Side-chain replacements in a minibinder against Hermansky-Pudlak syndrome 5 protein

The binder covers a surface of Hermansky-Pudlak syndrome 5 protein from Entelegynae in which strands and a short helix form a hydrophobic patch, bordered by loops bearing acidic and nonpolar side chains. All structures and binding effects described here, however plausible, are computed rather than measured.

Target sequence: MATGGICPPRISYILAELEDVDAVFAPIKTASRVKYTCFDVSRHYVVFGTNAGGVIFLQNDTLSYIKTVTAKEGPVCQVALSPDENVVAFATR

Starting binder, 87 residues: MKSVLELFLEAAKKGYPVKFKIDKYGILAQINGEVHVYRPKSSSPDLSAELRKAKDDPEGNKFELTFLDKGITVEYTADELYELLNQ

Here is the predicted structure of the unmutated complex.
């Protein structure tokens, strides 16, 4: 992107405007009251806890939906993947 | 529409428990129990690459931030911002 005239700050990209990444919200798009409440990221996954009691797994590279793991109780407030990605822990409230 | 810097300033000003992660598709932000996922608009430079360039400059840009509710001013370096974004 061309800048005008005066040399801009060297980290001008930190001033870049943001837009939403709508693709990650596709799994909950049909449920208007459902929102993502927490997340964790690993080498192969990005996971989202929801206020509906599920944990949604997307593939990190493509953001493709993989699966939903249902929490036994209410809204998920915290989620964490083990370092080997074989276990997900979540807290509900 | 907010910039990356404005996002960080807003989070720091609110004092909420906040969590940020940067990945190749964008920035994941958990603010006040709600998740937002943002990316720089397509006309913007690659955020991670530009922060790495700024980090390598010892005379690099510094940001002076005033937190109006507390009346204090804090100076951040590119290194500090980079670490905050890549936890």
């Amino acid at each position: 992107m061309a800048t005008g005239g005066i040399c801009p700050p060297r980290i001008s990209y930190i001033l870049a405007e943001l837009e939403d990444v709508d693709a990650v919200f596709a799994p909950i798009k049909t449920a208007s009251r459902v929102k993502y409440t927490c997340f964790d990221v690993s080498r192969h996954y990005v996971v989202f806890g929801t206020n509906a009691g599920g944990v949604i797994f997307l593939q990190n590279d493509t953001l493709s939906y993989i699966k939903t793991v249902t929490a036994k109780e209410g809204p998920v407030c915290q989620v964490a993947l083990s370092p080997d990605e074989n276990v997900v822990a979540f807290a509900t409230r | 529409m907010k910039s990356v810097l404005e996002l960080f300033l807003e989070a720091a000003k609110k004092g909420y428990p906040v969590k940020f992660k940067i990945d190749k598709y964008g920035i994941l932000a958990q603010i006040n129990g709600e998740v937002h996922v943002y990316r720089p608009k397509s006309s913007s430079p690659d955020l991670s690459a530009e922060l790495r360039k700024a980090k390598d400059d010892p005379e690099g840009n510094k940001f002076e931030l005033t937190f109006l509710d507390k009346g204090i001013t804090v100076e951040y370096t590119a290194d500090e911002l980079y670490e905050l974004l890549n936890q």

Initially, binder Leu28, Gln30 and Val35 gather around target Phe39, while binder Val37, Arg39 and Lys41 pair with the backbone of target Val21, Glu19 and Glu17. Each variant makes replacements in the working design, the best binder so far.

The first variant combines Tyr25Asn, Gln30Leu and Glu50Val. Binder Tyr25 rests on target Leu63, Gln30 lies against target Cys38 and Phe39, and Glu50 has no stable partner. The result is a predicted loss. No reliable pose emerges, so the cause cannot be traced.

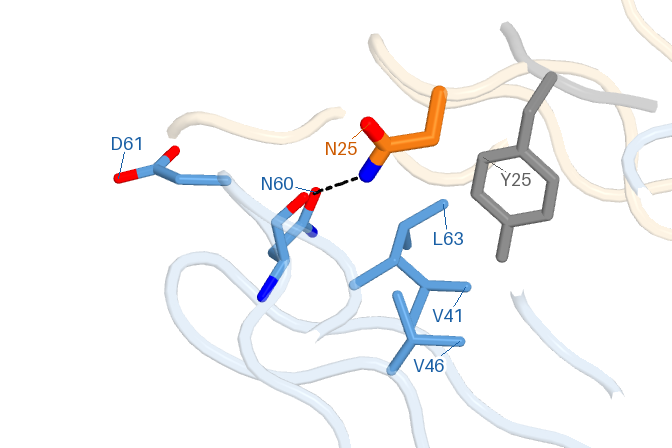
Tyr25Asn is shown with the old side chain gray, the new one orange, and target residues including Asn60, Asp61 and Leu63 blue. Each close-up shows one of several predicted models, with close polar atoms joined by dashes; a bond that most other predictions lack is treated as absent in the text.

Leu7Val, Asp23Ile and Leu47Val come next. Binder Asp23 hydrogen-bonds to target Asn60, Leu47 grazes target Ile14, and Leu7 makes no lasting contact. A loss is predicted, with the binder's placement uncertain. Removing the polar partner of target Asn60 may contribute.

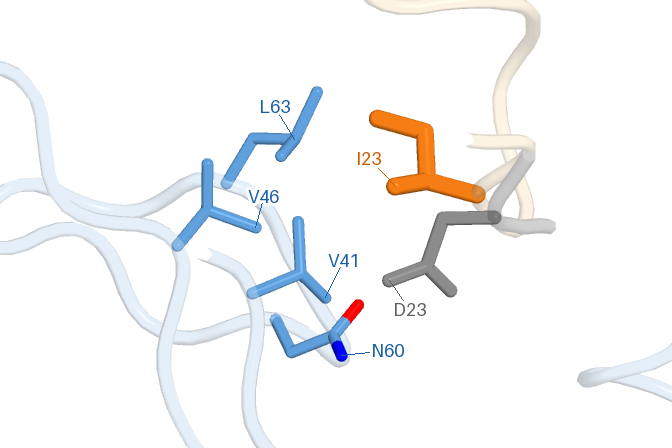
Asp23Ile appears with target Val41, Val46, Asn60 and Leu63.

Val35Ile alone enlarges a strand residue that pairs with the backbone of target Tyr36 and packs against target Tyr36 through Phe39 and Phe48. The predicted loss is large. The extra carbon may crowd the interface in this setting, although no dependable pose is available to confirm it.

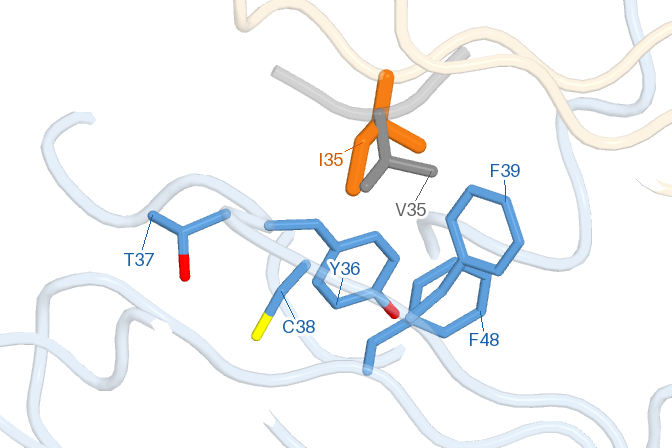
Val35Ile is drawn with target Tyr36, Phe39 and Phe48.

Another variant joins Phe8Leu, Pro40Gly and Glu83Lys. Binder Pro40, in a loop, brushes target Glu17 and Leu18, and the two helical residues have no regular target contact. This gives a predicted loss and no trustworthy pose to explain it. The starting binder remains the working design.

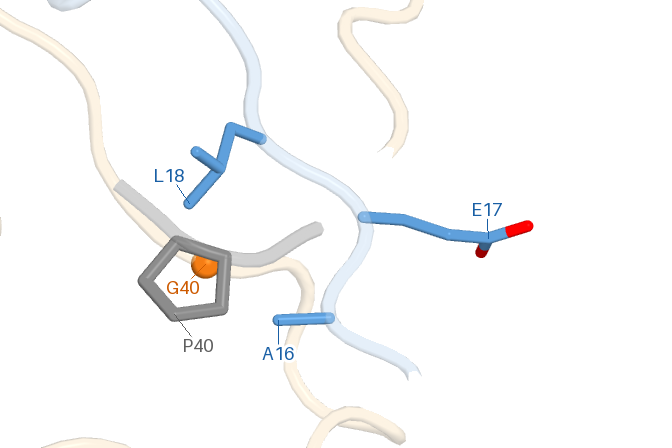
Pro40Gly is shown beside target Ala16, Glu17 and Leu18.

Pro40Gly returns alongside Leu28Val and Asn86Ile. Binder Leu28 projects from a strand onto target Phe39, Val41 and Phe48, while Asn86 lacks a steady partner. A predicted gain makes this the working design. Val28 keeps target Phe39 and Val41 but leaves Phe48, and contacts at binder positions 40 and 86 are unchanged. Binder Gln30 gains a hydrogen bond to the target Thr37 backbone, while Val35 loses its pairing with target Tyr36. A shorter side chain at 28 may let the sheet settle differently, but its effect is not isolated.

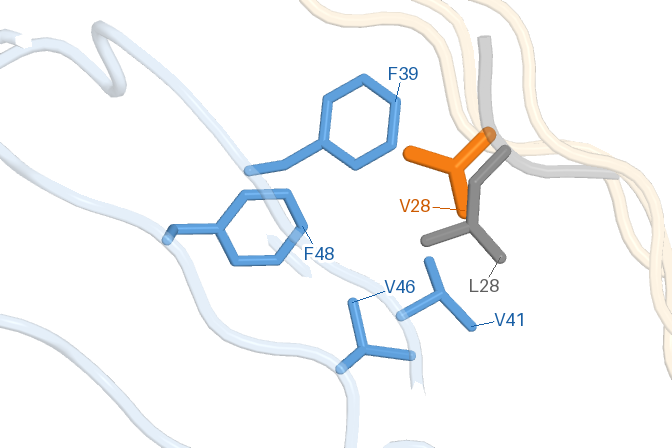
Leu28Val appears with target Phe39, Val41, Val46 and Phe48.

Val35Ile is then combined with Leu47Val and Phe63Tyr. At this stage binder Val35 touches target Phe25, Tyr36 and Phe48, Leu47 touches target Ala16, and Phe63 touches target Ile14. The predicted gain is large, and all three replacements are carried forward. In a shifted pose, Ile35 meets target Tyr36, Phe39 and Phe48, Val47 reaches target Ile11, and Tyr63 has no stable contact. Isoleucine at 35 evidently depends on its setting, and the earlier Leu28Val or the new pose may make room for it.

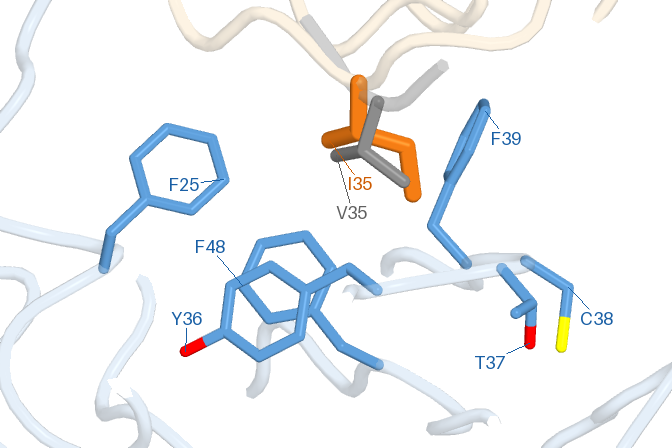
Val35Ile is drawn with target Phe25, Tyr36, Phe39 and Phe48.

Val28Lys changes a residue now lying against target Phe39, Val41 and Val46. A large predicted loss follows, with no reliable placement. Burying a long, charged side chain among these nonpolar groups is probably costly.

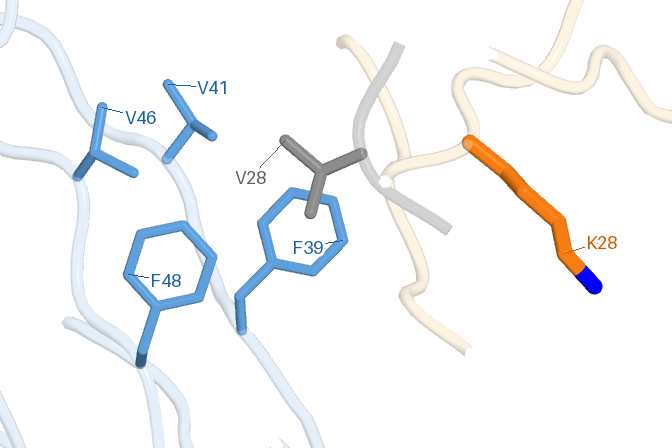
Val28Lys is shown with target Phe39, Val41, Val46 and Phe48.

Gln87Asn shortens the binder's terminal residue, whose backbone hydrogen-bonds to that of target Tyr13. Predicted binding is essentially unchanged, and Gln87 stays. Asn87 only skims target Arg10 and Ser12, suggesting that little depends on this terminal bond.

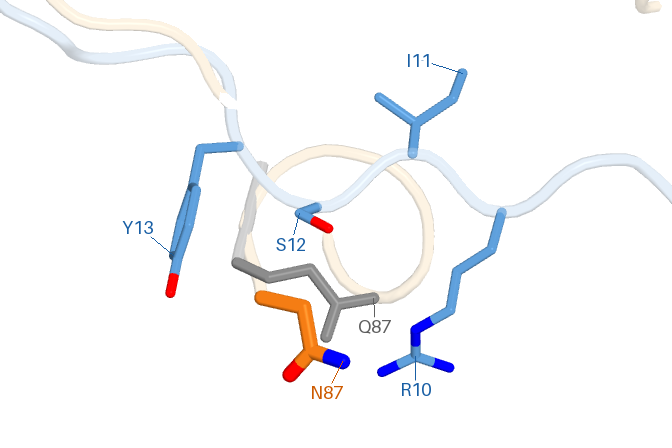
Gln87Asn appears beside target Arg10, Ser12 and Tyr13.

Leu85Ile alters a nearby loop residue in light contact with target Tyr13. It brings a predicted gain and enters the working design. Ile85 packs against that tyrosine, as does binder Pro45, while the backbones of binder Glu83 and Leu84 gain hydrogen bonds to target Ser12 and Tyr13, respectively. Branching closer to the backbone may favor an extended tail that lies along the target loop.

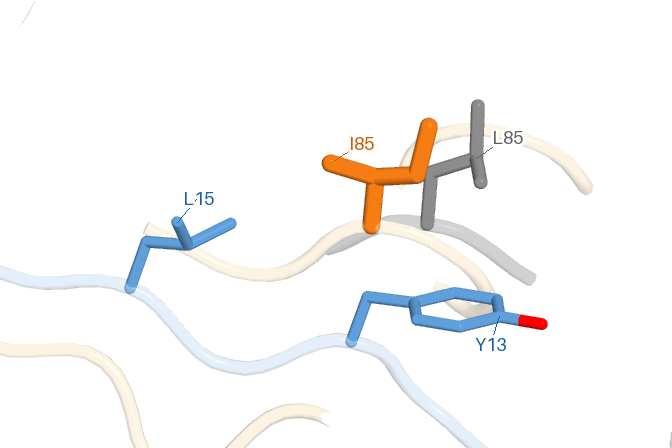
Leu85Ile is drawn with target Tyr13 and Leu15.

Ile22Tyr, Gly40Val and Thr73Pro are tested together. Binder Ile22 sits against target Tyr13 and Leu15, Gly40 grazes target Ala16 through Leu18, and Thr73 has no steady partner. The outcome is a large predicted loss. The pose moves, leaving Tyr22 just brushing target Ile14 and Val40 on target Leu18, and binder Lys41 and Ser43 lose their backbone bonds to target Ala16 and Ile14. Added bulk at 22 or 40, or proline in a strand, could be responsible.

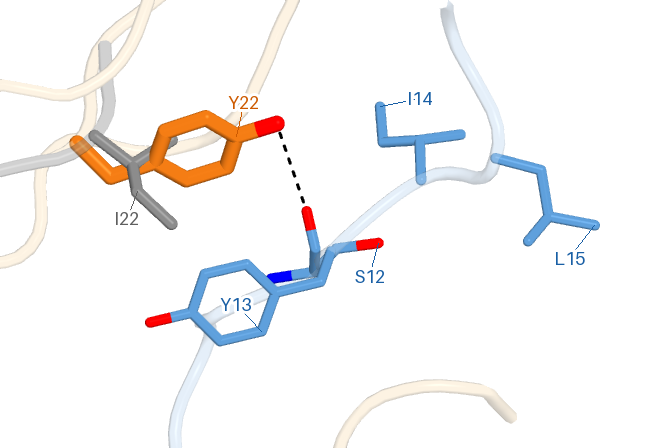
Ile22Tyr is shown with target Tyr13, Ile14 and Leu15.

Ser42Tyr puts a ring where a small loop residue lightly touches target Ile14 and Leu15. The prediction is a loss. Tyr42 packs against target Tyr13, Ile14 and Leu18, but binder Ile22 and Ile27 leave target Leu15, and Lys41 loses its backbone bond to target Ala16. The ring seems to displace better interactions than it adds.

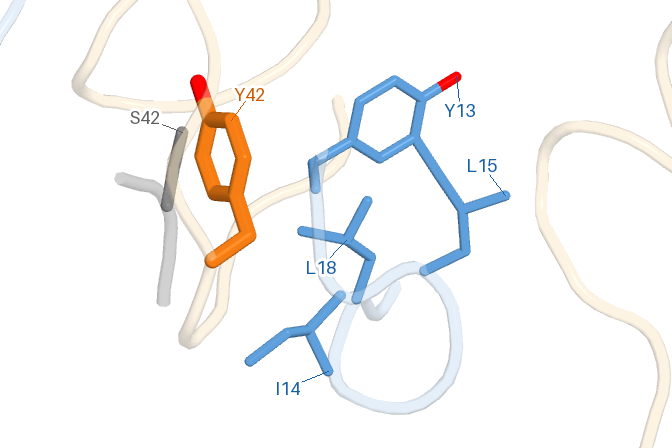
Ser42Tyr appears with target Tyr13, Ile14, Leu15 and Leu18.

Val28Ile adds a carbon to the side chain resting on target Phe39 and Val41. It produces a predicted loss, even though Ile28 keeps both contacts and adds target Val46. Together with the leucine and lysine results, this suggests a site best suited to a small nonpolar group.

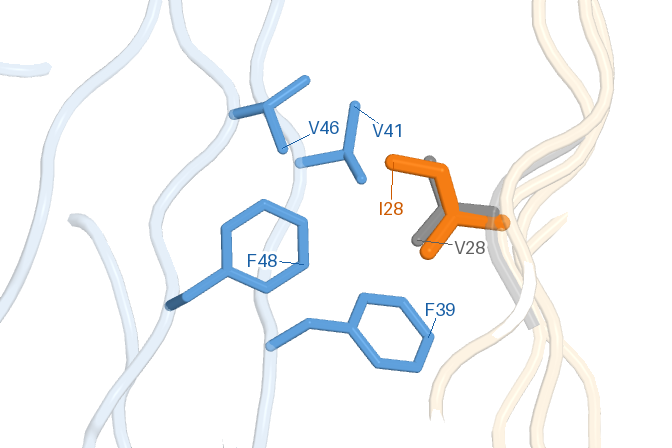
Val28Ile is drawn with target Phe39, Val41, Val46 and Phe48.

Lys55Arg preserves the charge of a loop residue with no persistent target contact. A large loss is predicted. Arg55 also has no partner, but the binder shifts, separating its Val4 from target Leu18 and its Ile22 from target Leu15. Local contacts do not explain this.

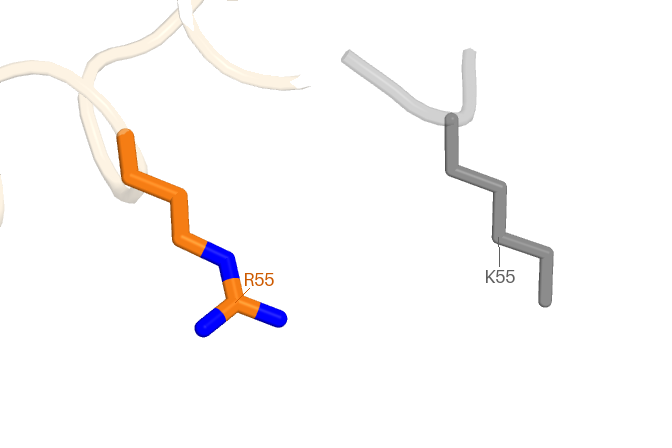
Lys55Arg is shown with the old binder laid onto the new pose and no target residue near enough to draw.

Lys55Ala removes the charge and most of the same side chain. This too gives a large predicted loss, with Ala55 away from the target and the same contacts lost. Lysine may support the pose indirectly, in a way that charge alone does not supply.

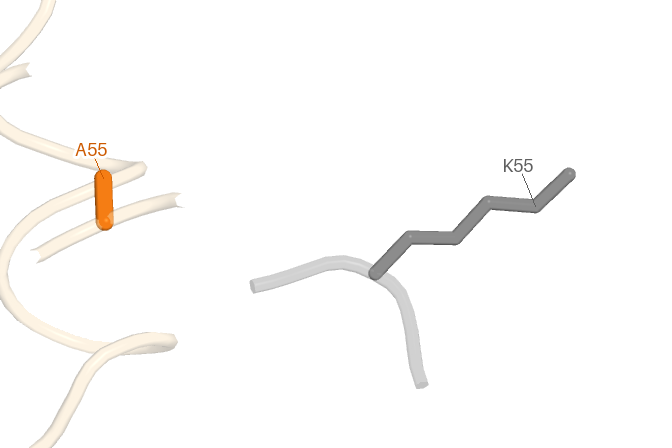
Lys55Ala appears with the old binder overlaid on the new pose and no target residue within drawing range.

Phe67Met replaces a strand residue that only grazes target Tyr13. The variant shows a large predicted loss. Met67 has no stable target contact, but so small a difference hardly accounts for the outcome. The ring may instead brace the binder's own fold.

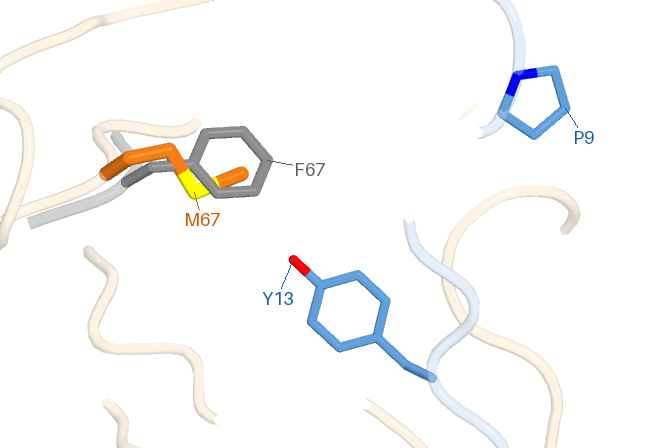
Phe67Met is drawn with target Pro9 and Tyr13.

Lys21Thr shortens a strand residue that packs against target Val41 and hydrogen-bonds to its backbone. The prediction is about level, so Lys21 is retained. Thr21 keeps the packing without the bond, and binder Val28 picks up target Val46. The bond therefore appears dispensable or compensated.

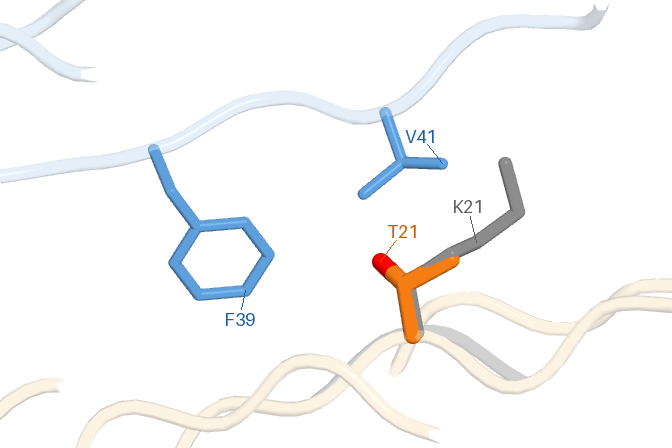
Lys21Thr is shown beside target Phe39 and Val41.

Asp23Tyr, Phe67Glu and Glu83Pro form another variant. Binder Asp23 hydrogen-bonds to target Asn60, Phe67 brushes target Tyr13, and the Glu83 backbone bonds to target Ser12. Together they cause a large predicted loss. In an altered pose, Tyr23 lies against target Val46, Asn60 and Leu63, while Glu67 and Pro83 hold no steady contact. Losing the ring at 67 is a plausible contributor, given Phe67Met, and proline may also distort the helix.

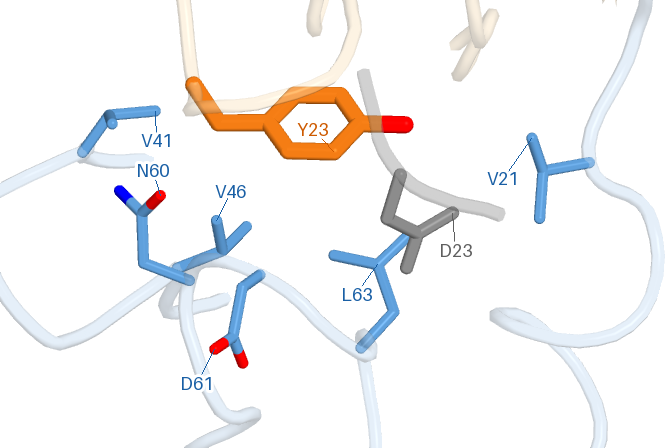
Asp23Tyr appears with target Val46, Asn60 and Leu63, the old binder laid onto the new pose.

The best design is the working design established by Leu85Ile, which also carries Leu28Val, Val35Ile, Pro40Gly, Leu47Val, Phe63Tyr and Asn86Ile. It shows a large predicted gain over the start, and its interface is modelled with confidence.

Final binder: MKSVLELFLEAAKKGYPVKFKIDKYGIVAQINGEIHVYRGKSSSPDVSAELRKAKDDPEGNKYELTFLDKGITVEYTADELYELIIQ

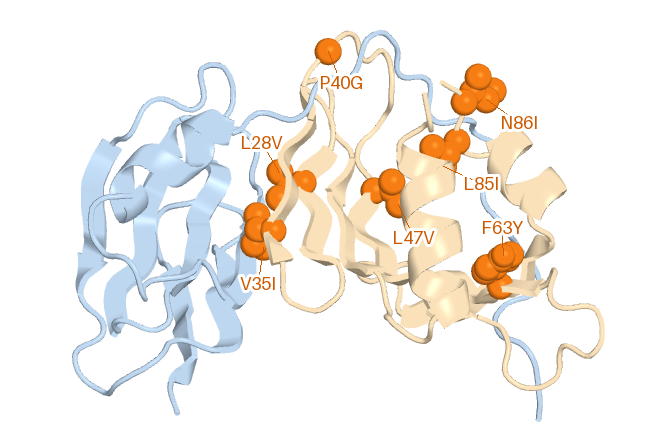
The final complex is shown with the target pale blue, the binder pale orange, and side chains that differ from the start as orange spheres.

For this target, the predictions favor closely fitted nonpolar side chains over the patch around target Phe39: valine at binder position 28 and isoleucine at 35, the latter only with its accompanying replacements. Binder positions 37, 39, 41 and 43 supply backbone pairing along target Val21 to Ile14, and positions 84 and 86 add bonds to the same loop. Binder Ile22, Ile27, Val47 and Ile85 cover the area of target Tyr13 and Leu15, with isoleucine preferred to leucine at 85. At the edges, binder Asp23, Glu34 and Lys41 offer polar partners to target Asn60, Lys35 and Glu17, although none is tested alone.

The predictions disfavor charge or extra bulk at binder position 28 and a large ring at 42. They also favor keeping binder Lys55 and Phe67, despite their having little or no target contact. Added side-chain packing is not expected to help when it costs the backbone pairing with the target loop.